The target is an NBR1-Ig-like domain-containing protein from Thermomonosporaceae, possibly a single domain of it: MRASNPPAAPPRHRGDAATFIADITLPDCTRVGTGKTVTKVWRLKNSGKVPWEGYSLRRIDVPQRADQCQTISDVPIDDTRPGKMVDIRTDITTPRKPGLCYVRFKMVDASGKVAFPGSRPVNFQIIVQ

The starting design is a 64-residue minibinder: VKITEAMKMADKINETLKKDNSEEALLLLKKEVENSKKLSEYEKEQLINMAQDIFDTLRGNYEI

Backbone model:
């Protein structure tokens, strides 16, 4: 793979780092019916040296378009010590019309500041039909 | 049930990358999306980002 440059921005807190482990539910391009509420679960790992306390995944494509899946804006992340994994859960409500839901989140710290400004967003991708 | 052009493209991206997760396959898919006359600019942005995310996930765990 030809790598682009690494993210230019360091983590907000020195030594902080996160690793995406798995889509526990709703793997990419899972089909979900229109007007349904289902639960998305991501698994992440605190791969840095900073304890996560009061962190959240914050939806970044705001305001939420009516034709996209609806979620809460800030999905809480359980307190997670360095080296530990955490499952992060949120409900997703699909729109009434067929289409794509592509929804992106960035991790924010307890003060509401983006923890990893240069990061690749955490996301879900659903085919609604 | 109506199947949109964006849904068809998402399926194609997902199926193609599962069979061939090369950088060349990713590039060709992104170009197909960019050149489509049937997708809105919003849908193009969605699909290009989705393609990148699918590609990265298939290669394993990654640092956020």
């Amino acid at each position: 793979m030809r790598a682009s440059n690494p993210p230019a921005a360091p983590p907000r807190h020195r030594g902080d780092a996160a690793t995406f482990i798995a889509d526990i539910t709703l793997p990419d391009c899972t089909r979900v019916g229109t007007g349904k509420t289902v639960t998305k679960v991501w698994r992440l790992k605190n791969s840095g040296k900073v304890p996560w306390e009061g962190y959240s995944l914050r939806r970044i494509d705001v305001p939420q378009r009516a034709d996209q899946c609806q979620t809460i804006s800030d999905v809480p992340i359980d307190d997670t010590r360095p080296g530990k994994m955490v499952d992060i859960r949120t409900d997703i409500t699909t729109p009434r019309k067929p289409g794509l839901c592509y929804v992106r989140f960035k991790m924010v710290d307890a003060s509401g500041k983006v923890a990893f400004p240069g990061s690749r967003p955490v996301n879900f991708q659903i085919i609604v039909q | 049930v109506k199947i949109t052009e964006a849904m068809k493209m998402a399926d194609k991206i997902n199926e193609t990358l599962k069979k061939d997760n090369s950088e060349e396959a990713l590039l060709l898919l992104k170009k197909e999306v960019e050149n489509s006359k049937k997708l809105s600019e919003y849908e193009k942005e969605q699909l290009i980002n989705m393609a990148q995310d699918i590609f990265d996930t298939l290669r394993g765990n990654y640092e956020i």

The site lies across the target's strands and neighbouring loops. It offers hydrophobic and aromatic side chains (Phe20, Leu100, Tyr102, Ile127), acids (Asp23, Asp28) and bases (Arg31, Arg120). The binder meets it with helices 1 and 3 and its two ends.

All structures and changes in binding described here come from computation, not measurement. Each mutant is made from, and compared with, the best design so far, called the reference.

## Mutant 1: D53Q+E63T

In helix 3, the binder's Asp53 hydrogen-bonds to target Tyr102 and Asn123, while Glu63 in its tail only grazes the target. What happens when both lose their charge?

Prediction: The mutant is expected to be a weaker binder. Gln53 rests against Asn123 without either hydrogen bond, and Thr63 stays peripheral. The lost bonds are the likelier cause, though the substitutions are not tested separately.

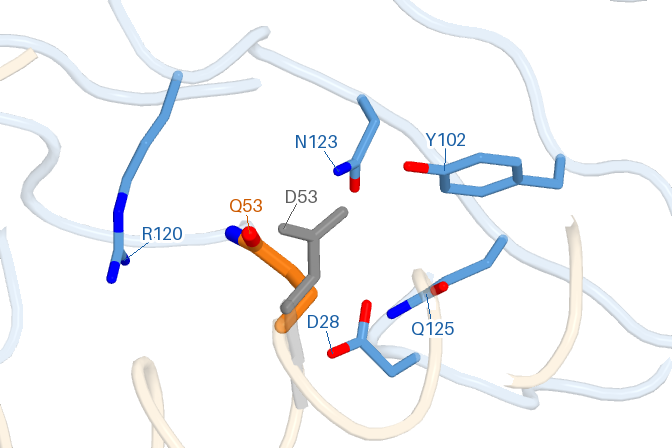
D53Q near target Tyr102 and Asn123, with the old side chain gray, the new one orange and target residues blue. Dashes in these pictures mark polar contacts in a single prediction; some don't hold up in repeat predictions, and the text doesn't count them.

## Mutant 2: N14Y+I64V

The binder's Asn14, in helix 1, touches target Cys29. Its terminal Ile64 pairs backbones with target Ala18 and lies against Thr19, Phe20, Leu44 and Val122. How does enlarging the first and trimming the second work out?

Prediction: Binding is predicted to improve, and this mutant becomes the reference. Tyr14 still touches Cys29, and Val64 keeps Ala18, Leu44 and Val122 but lets go of Thr19 and Phe20. These contacts do not explain the gain.

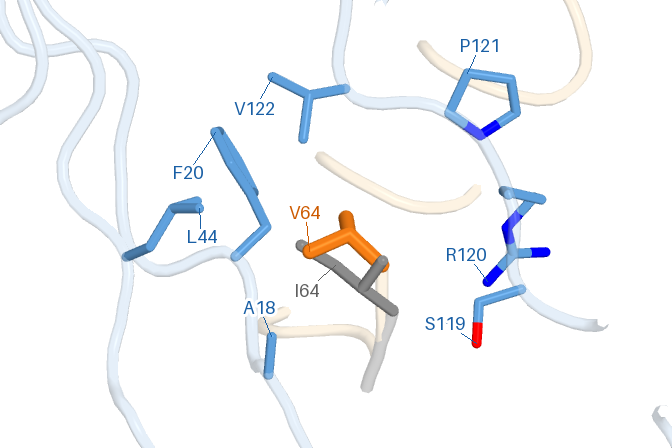
I64V among target Ala18, Phe20, Leu44 and Val122.

## Mutant 3: N49D

Asn49 of binder helix 3 leans on target Tyr102. What does an acid of the same shape do here?

Prediction: The predicted effect is negative. Asp49 keeps Tyr102 and forms a salt bridge with target Arg104, but the binder's Gln46 loses its hydrogen bond to target Gln68. The new bridge may not repay the cost of stripping water from the charges.

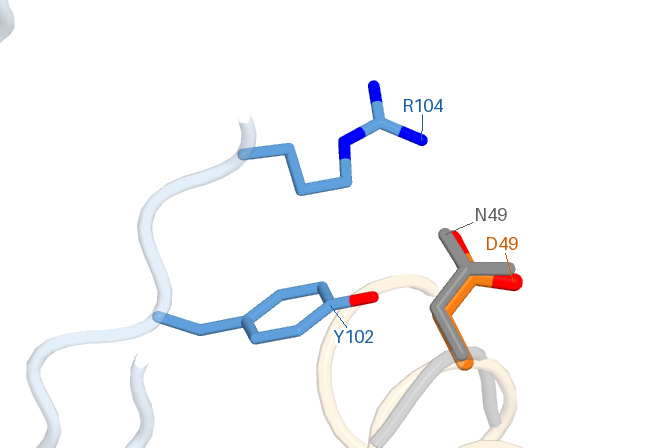
N49D beside target Tyr102 and Arg104.

## Mutant 4: Q46A+I54T

On binder helix 3, Gln46 bonds to target Gln68 and touches Tyr102, while Ile54 covers target Asp28 and Gln125. What follows from shrinking both?

Prediction: The pair is predicted to destabilize the complex greatly. Ala46 cannot make the side-chain hydrogen bond, and Thr54 hardly reaches its partners. Binder positions 10, 14 and 42 also lose contacts, suggesting that the whole interface loosens.

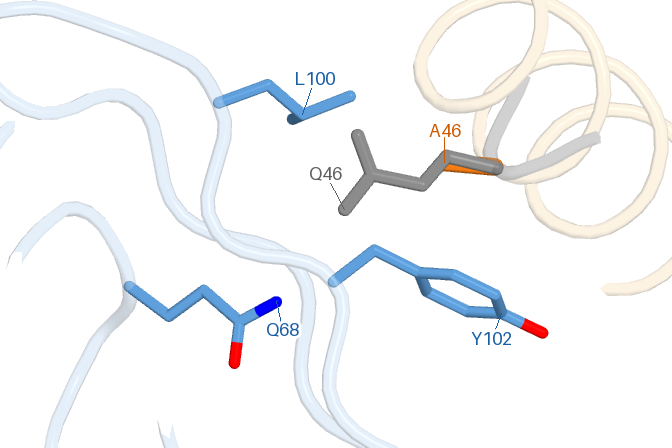
Q46A with target Gln68, Leu100 and Tyr102.

## Mutant 5: T57K

The binder's Thr57, late in helix 3, just brushes target Phe20 and Asp28. How does a long, basic side chain fare?

Prediction: This is a better predicted binder and becomes the reference. Lys57 lies against Phe20, forms salt bridges with target Asp23 and Asp28, and hydrogen-bonds to Asn123. Its length probably carries the positive charge to acids that threonine cannot engage.

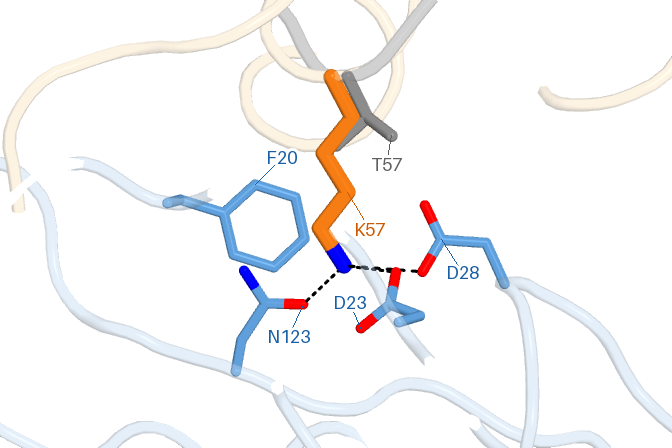
T57K with target Phe20, Asp23, Asp28 and Asn123.

## Mutant 6: K57M

The binder's Lys57 now engages target Phe20, Asp23, Asp28 and Asn123. Can uncharged methionine, of similar length, stand in?

Prediction: Predicted binding is sharply reduced. Met57 touches target Phe20 and Arg120, but the salt bridges and hydrogen bond vanish, and the binder's Asp53 loses its bond to target Tyr102. Length and packing alone appear insufficient.

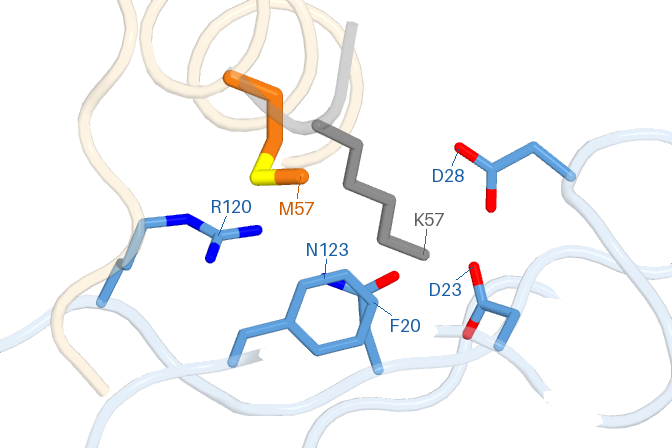
K57M near target Phe20, Asp23, Asp28 and Arg120.

## Mutant 7: D53E+Y62L

The binder's Asp53 bonds to target Tyr102 and Asn123. Its tail residue Tyr62 pairs backbones with target Phe20 and rests on Phe20 and Arg120. What do a longer acid and a leucine bring?

Prediction: The result is a much poorer predicted binder. Glu53 keeps Asn123 but loses Tyr102, Leu62 keeps Phe20 but loses Arg120, and the binder's Lys57 no longer bonds to Asn123. Either substitution could be responsible, although glutamate, like glutamine earlier, may be too long for position 53.

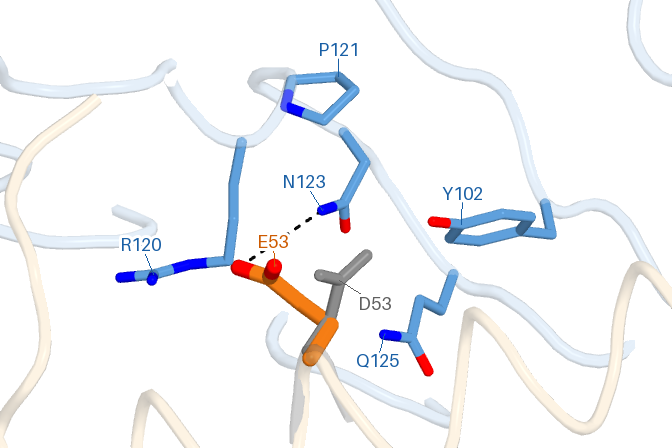
D53E with target Tyr102, Arg120 and Asn123.

## Mutant 8: K2Q+Y42K

Lys2, near the binder's start, skims target Pro98, and Tyr42 in helix 3 touches target Arg65. What if position 2 gives up its lysine and position 42 gains one?

Prediction: Predicted binding is essentially unchanged, so the reference stays. Gln2 remains marginal, Lys42 finds no lasting partner, and the binder's Gln46 loses its bond to target Gln68. Those edge contacts seem dispensable in this setting.

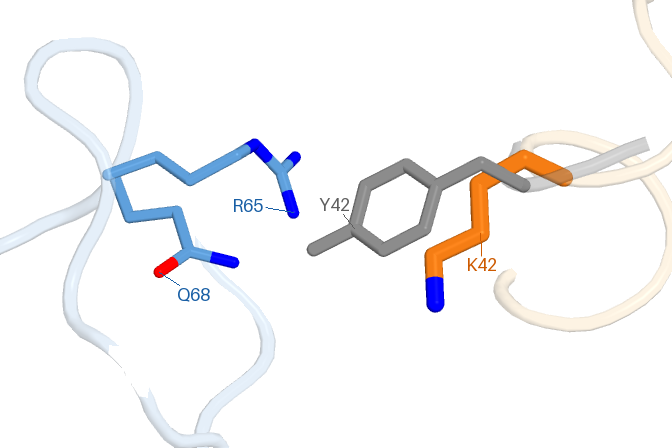
Y42K near target Arg65 and Gln68.

## Mutant 9: K57R

The binder's Lys57 bridges target Asp23 and Asp28. How does arginine, with its broader charged group, compare?

Prediction: The predicted effect is neutral, and lysine is retained. Arg57 reproduces the salt bridges, the hydrogen bond to target Asn123 and the contact with Phe20. A positive charge on a long side chain seems to be what counts.

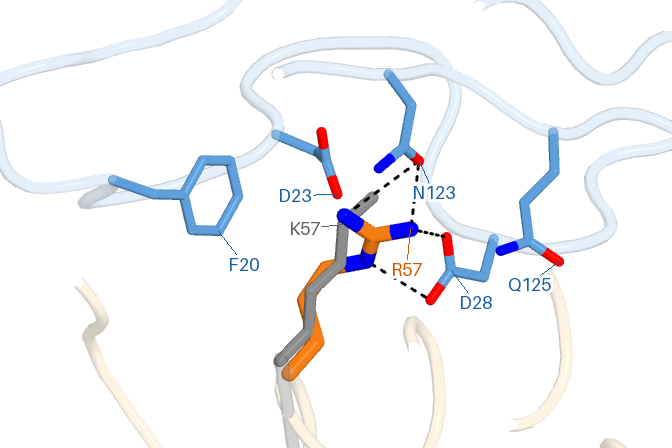
K57R with target Phe20, Asp23, Asp28 and Asn123.

## Mutant 10: A10M

Ala10 of binder helix 1 touches target Leu100. What does a larger hydrophobic residue do there?

Prediction: No clear change in binding is expected, and alanine stays. Met10 additionally reaches target Cys29, Gln125 and Ile127. However, the binder's tail shifts, trading its backbone bond with target Phe20 for bonds to Arg120, Pro121 and Asn123. Gains and losses may cancel.

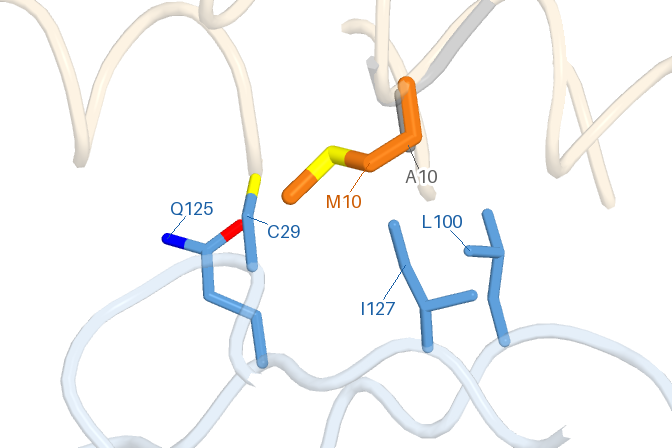
A10M among target Cys29, Leu100, Gln125 and Ile127.

## Mutant 11: K2E

The binder's Lys2 makes only glancing contact with target Pro98. Does reversing its charge matter?

Prediction: Predicted binding stays about level, and the reference stands. Glu2 is just as loosely engaged, probably leaving either charge mostly in water.

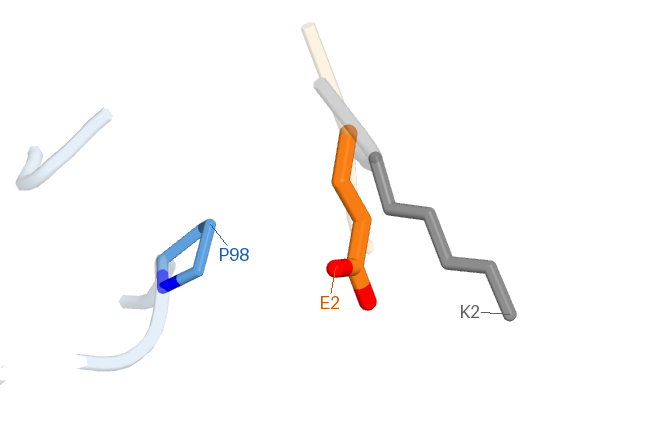
K2E near target Pro98.

## Mutant 12: I3S+L47Y

Ile3, near the binder's start, hardly meets target Gln129, while Leu47 of helix 3 sits on target Leu100. What comes of serine at the first and tyrosine at the second?

Prediction: A far weaker binder is expected. Ser3 touches target Pro98 and Tyr47 still meets Leu100, but the binder's Met7 and Ala10 come away from target Gly99 and Leu100, respectively. The bulky ring may push helix 1 aside, though losing Ile3 could also contribute.

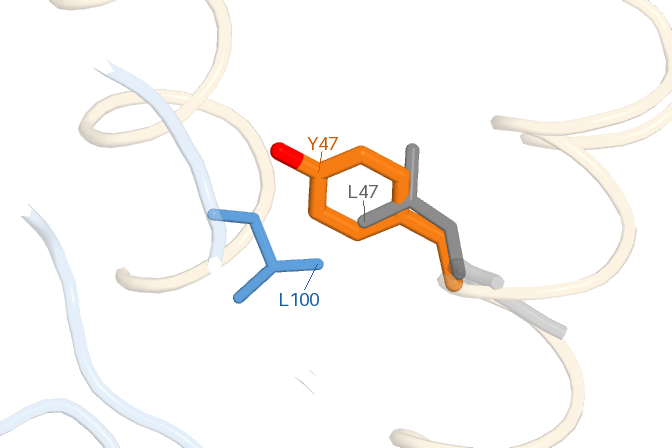
L47Y against target Leu100.

## Mutant 13: M7L+K57L

Met7 of binder helix 1 spans target Pro98, Gly99, Ile127 and Gln129, and Lys57 pairs with target Asp23 and Asp28. How does leucine serve in both places?

Prediction: The predicted effect is strongly negative. Leu7 exchanges Pro98 and Gln129 for Leu100, Leu57 touches only target Arg120, and the binder's Asp11 loses its salt bridge to target Arg31. As with K57M, the missing charge could account for much of this, so M7L cannot be judged alone.

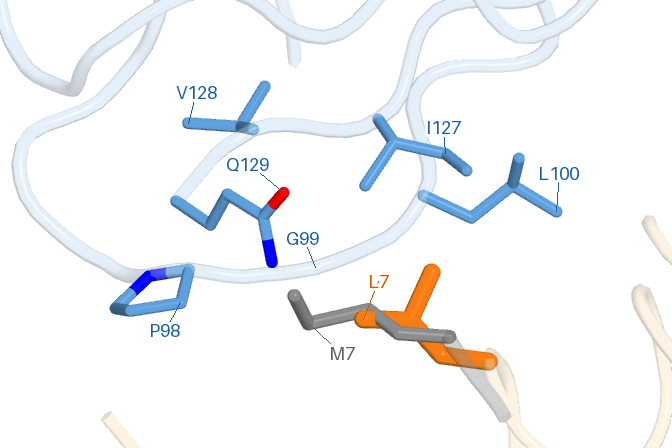
M7L among target Pro98, Gly99, Leu100, Ile127 and Gln129.

## Mutant 14: K57D+V64I

The binder's Lys57 faces target Asp23 and Asp28, and Val64 nestles among target Ala18, Phe20, Leu44 and Val122. What if the first turns acidic and the second returns to isoleucine?

Prediction: Binding is predicted to fall steeply. Asp57 sits close to both target acids, probably replacing attraction with repulsion. Ile64 merely exchanges Val122 for Thr19, so it seems the lesser factor.

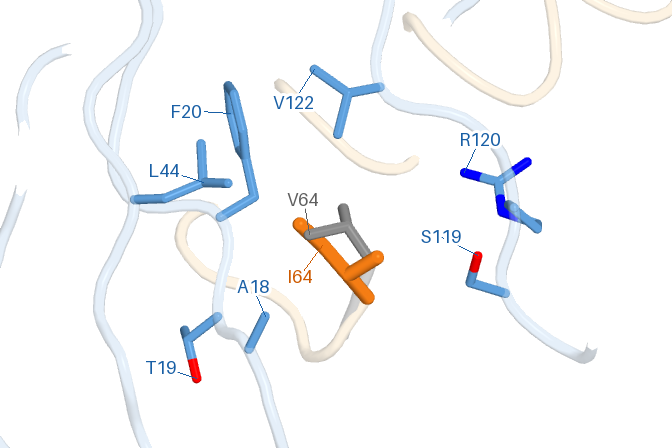
V64I among target Ala18, Thr19, Phe20, Leu44 and Val122.

## Mutant 15: E63D

Glu63 in the binder's tail lightly brushes target Ala18, Thr19, Ser119 and Arg120. Does a shorter acid make a difference?

Prediction: The mutant is a comparable predicted binder and is not carried forward. Asp63 has the same faint contacts, suggesting that this side chain contributes little.

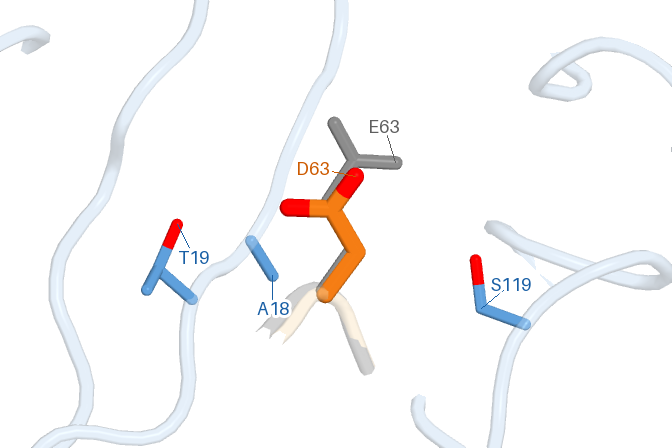
E63D near target Ala18, Thr19 and Ser119.

## Mutant 16: Y14L+Y42F

The binder's Tyr14 touches target Cys29, and its Tyr42 touches target Arg65. What happens when both become fully nonpolar?

Prediction: The pair is predicted to stabilize the complex, and this mutant becomes the reference. Leu14 keeps Cys29, while Phe42 lies against target Gln68 as well as Arg65. Shedding hydroxyl groups may make these contacts easier to bury, but neither substitution can be credited alone.

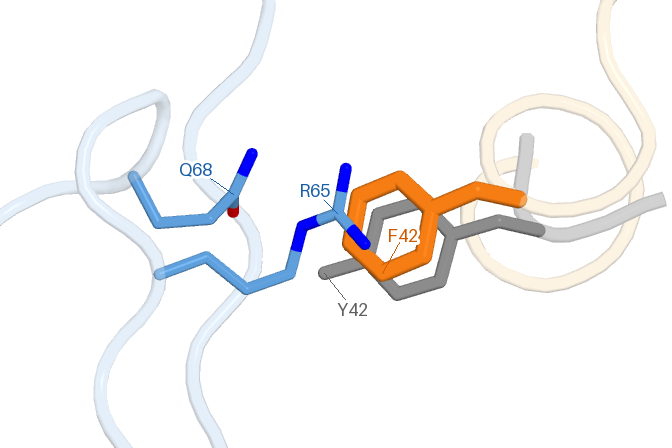
Y42F against target Arg65 and Gln68.

## Mutant 17: D11E

Asp11 of binder helix 1 forms a salt bridge with target Arg31. What does lengthening it do?

Prediction: Predicted binding is about the same, so aspartate remains. Glu11 keeps the bridge and also touches target Ile127. The flexible arginine can probably accommodate either acid.

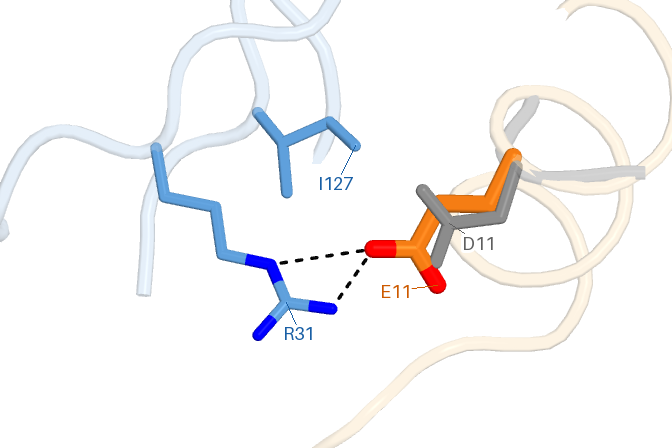
D11E with target Arg31 and Ile127.

## Mutant 18: L14M+F42V

The binder's Leu14 rests on target Cys29, and Phe42 on target Arg65 and Gln68. How do two other hydrophobic residues compare?

Prediction: This is a poorer predicted binder. Met14 adds contact with target Asp28, but Val42 disengages, the binder's Gln46 loses its bond to Gln68, and the tail shifts. Valine may be too short, yet Lys42 lost contact without a clear penalty, so the cause is uncertain.

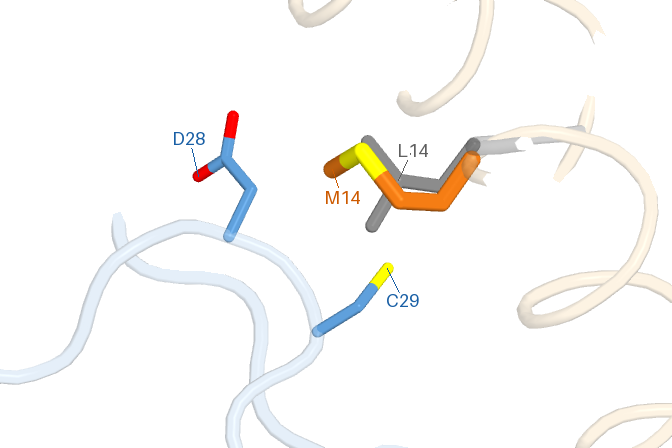
L14M beside target Asp28 and Cys29.

## What the target wants

The best design overall is mutant 16, which differs from the start by N14L+Y42F+T57K+I64V. It is a far better predicted binder, with a confidently modelled interface: VKITEAMKMADKILETLKKDNSEEALLLLKKEVENSKKLSEFEKEQLINMAQDIFDKLRGNYEV

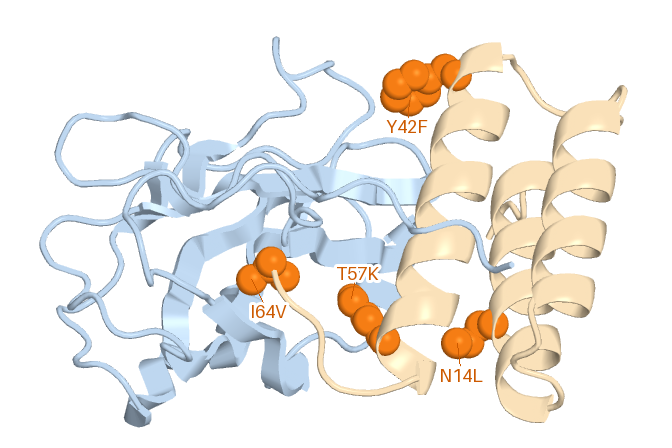
The final complex, with the target pale blue, the binder pale orange and side chains that differ from the start as orange spheres.

Most clearly, the predictions favor a long, positive side chain at binder position 57, either lysine or arginine, facing target Asp23 and Asp28. They also favor retaining Asp53 for target Tyr102 and Asn123, Gln46 for target Gln68, and Ile54 against target Asp28 and Gln125, although that evidence comes from paired substitutions.

In the modelled complex, the binder's Met7, Leu47 and Met50 cover the target's hydrophobic patch around Leu100 and Ile127. Tyr62 and Val64 fasten the tail to the strand carrying target Ala18 and Phe20. At the edges, the favored combination is leucine at 14 with phenylalanine at 42. Either acid serves at 11, opposite target Arg31, and positions 2 and 63 appear tolerant.

The predictions argue against a hydrophobic or acidic residue at 57 and against aspartate at 49. More tentatively, they disfavor lengthening 53, shrinking 46 and 54 together, replacing the ring at 62, or crowding 47. Extra contacts alone, as at 10, 11 and 49, do not ensure better predicted binding.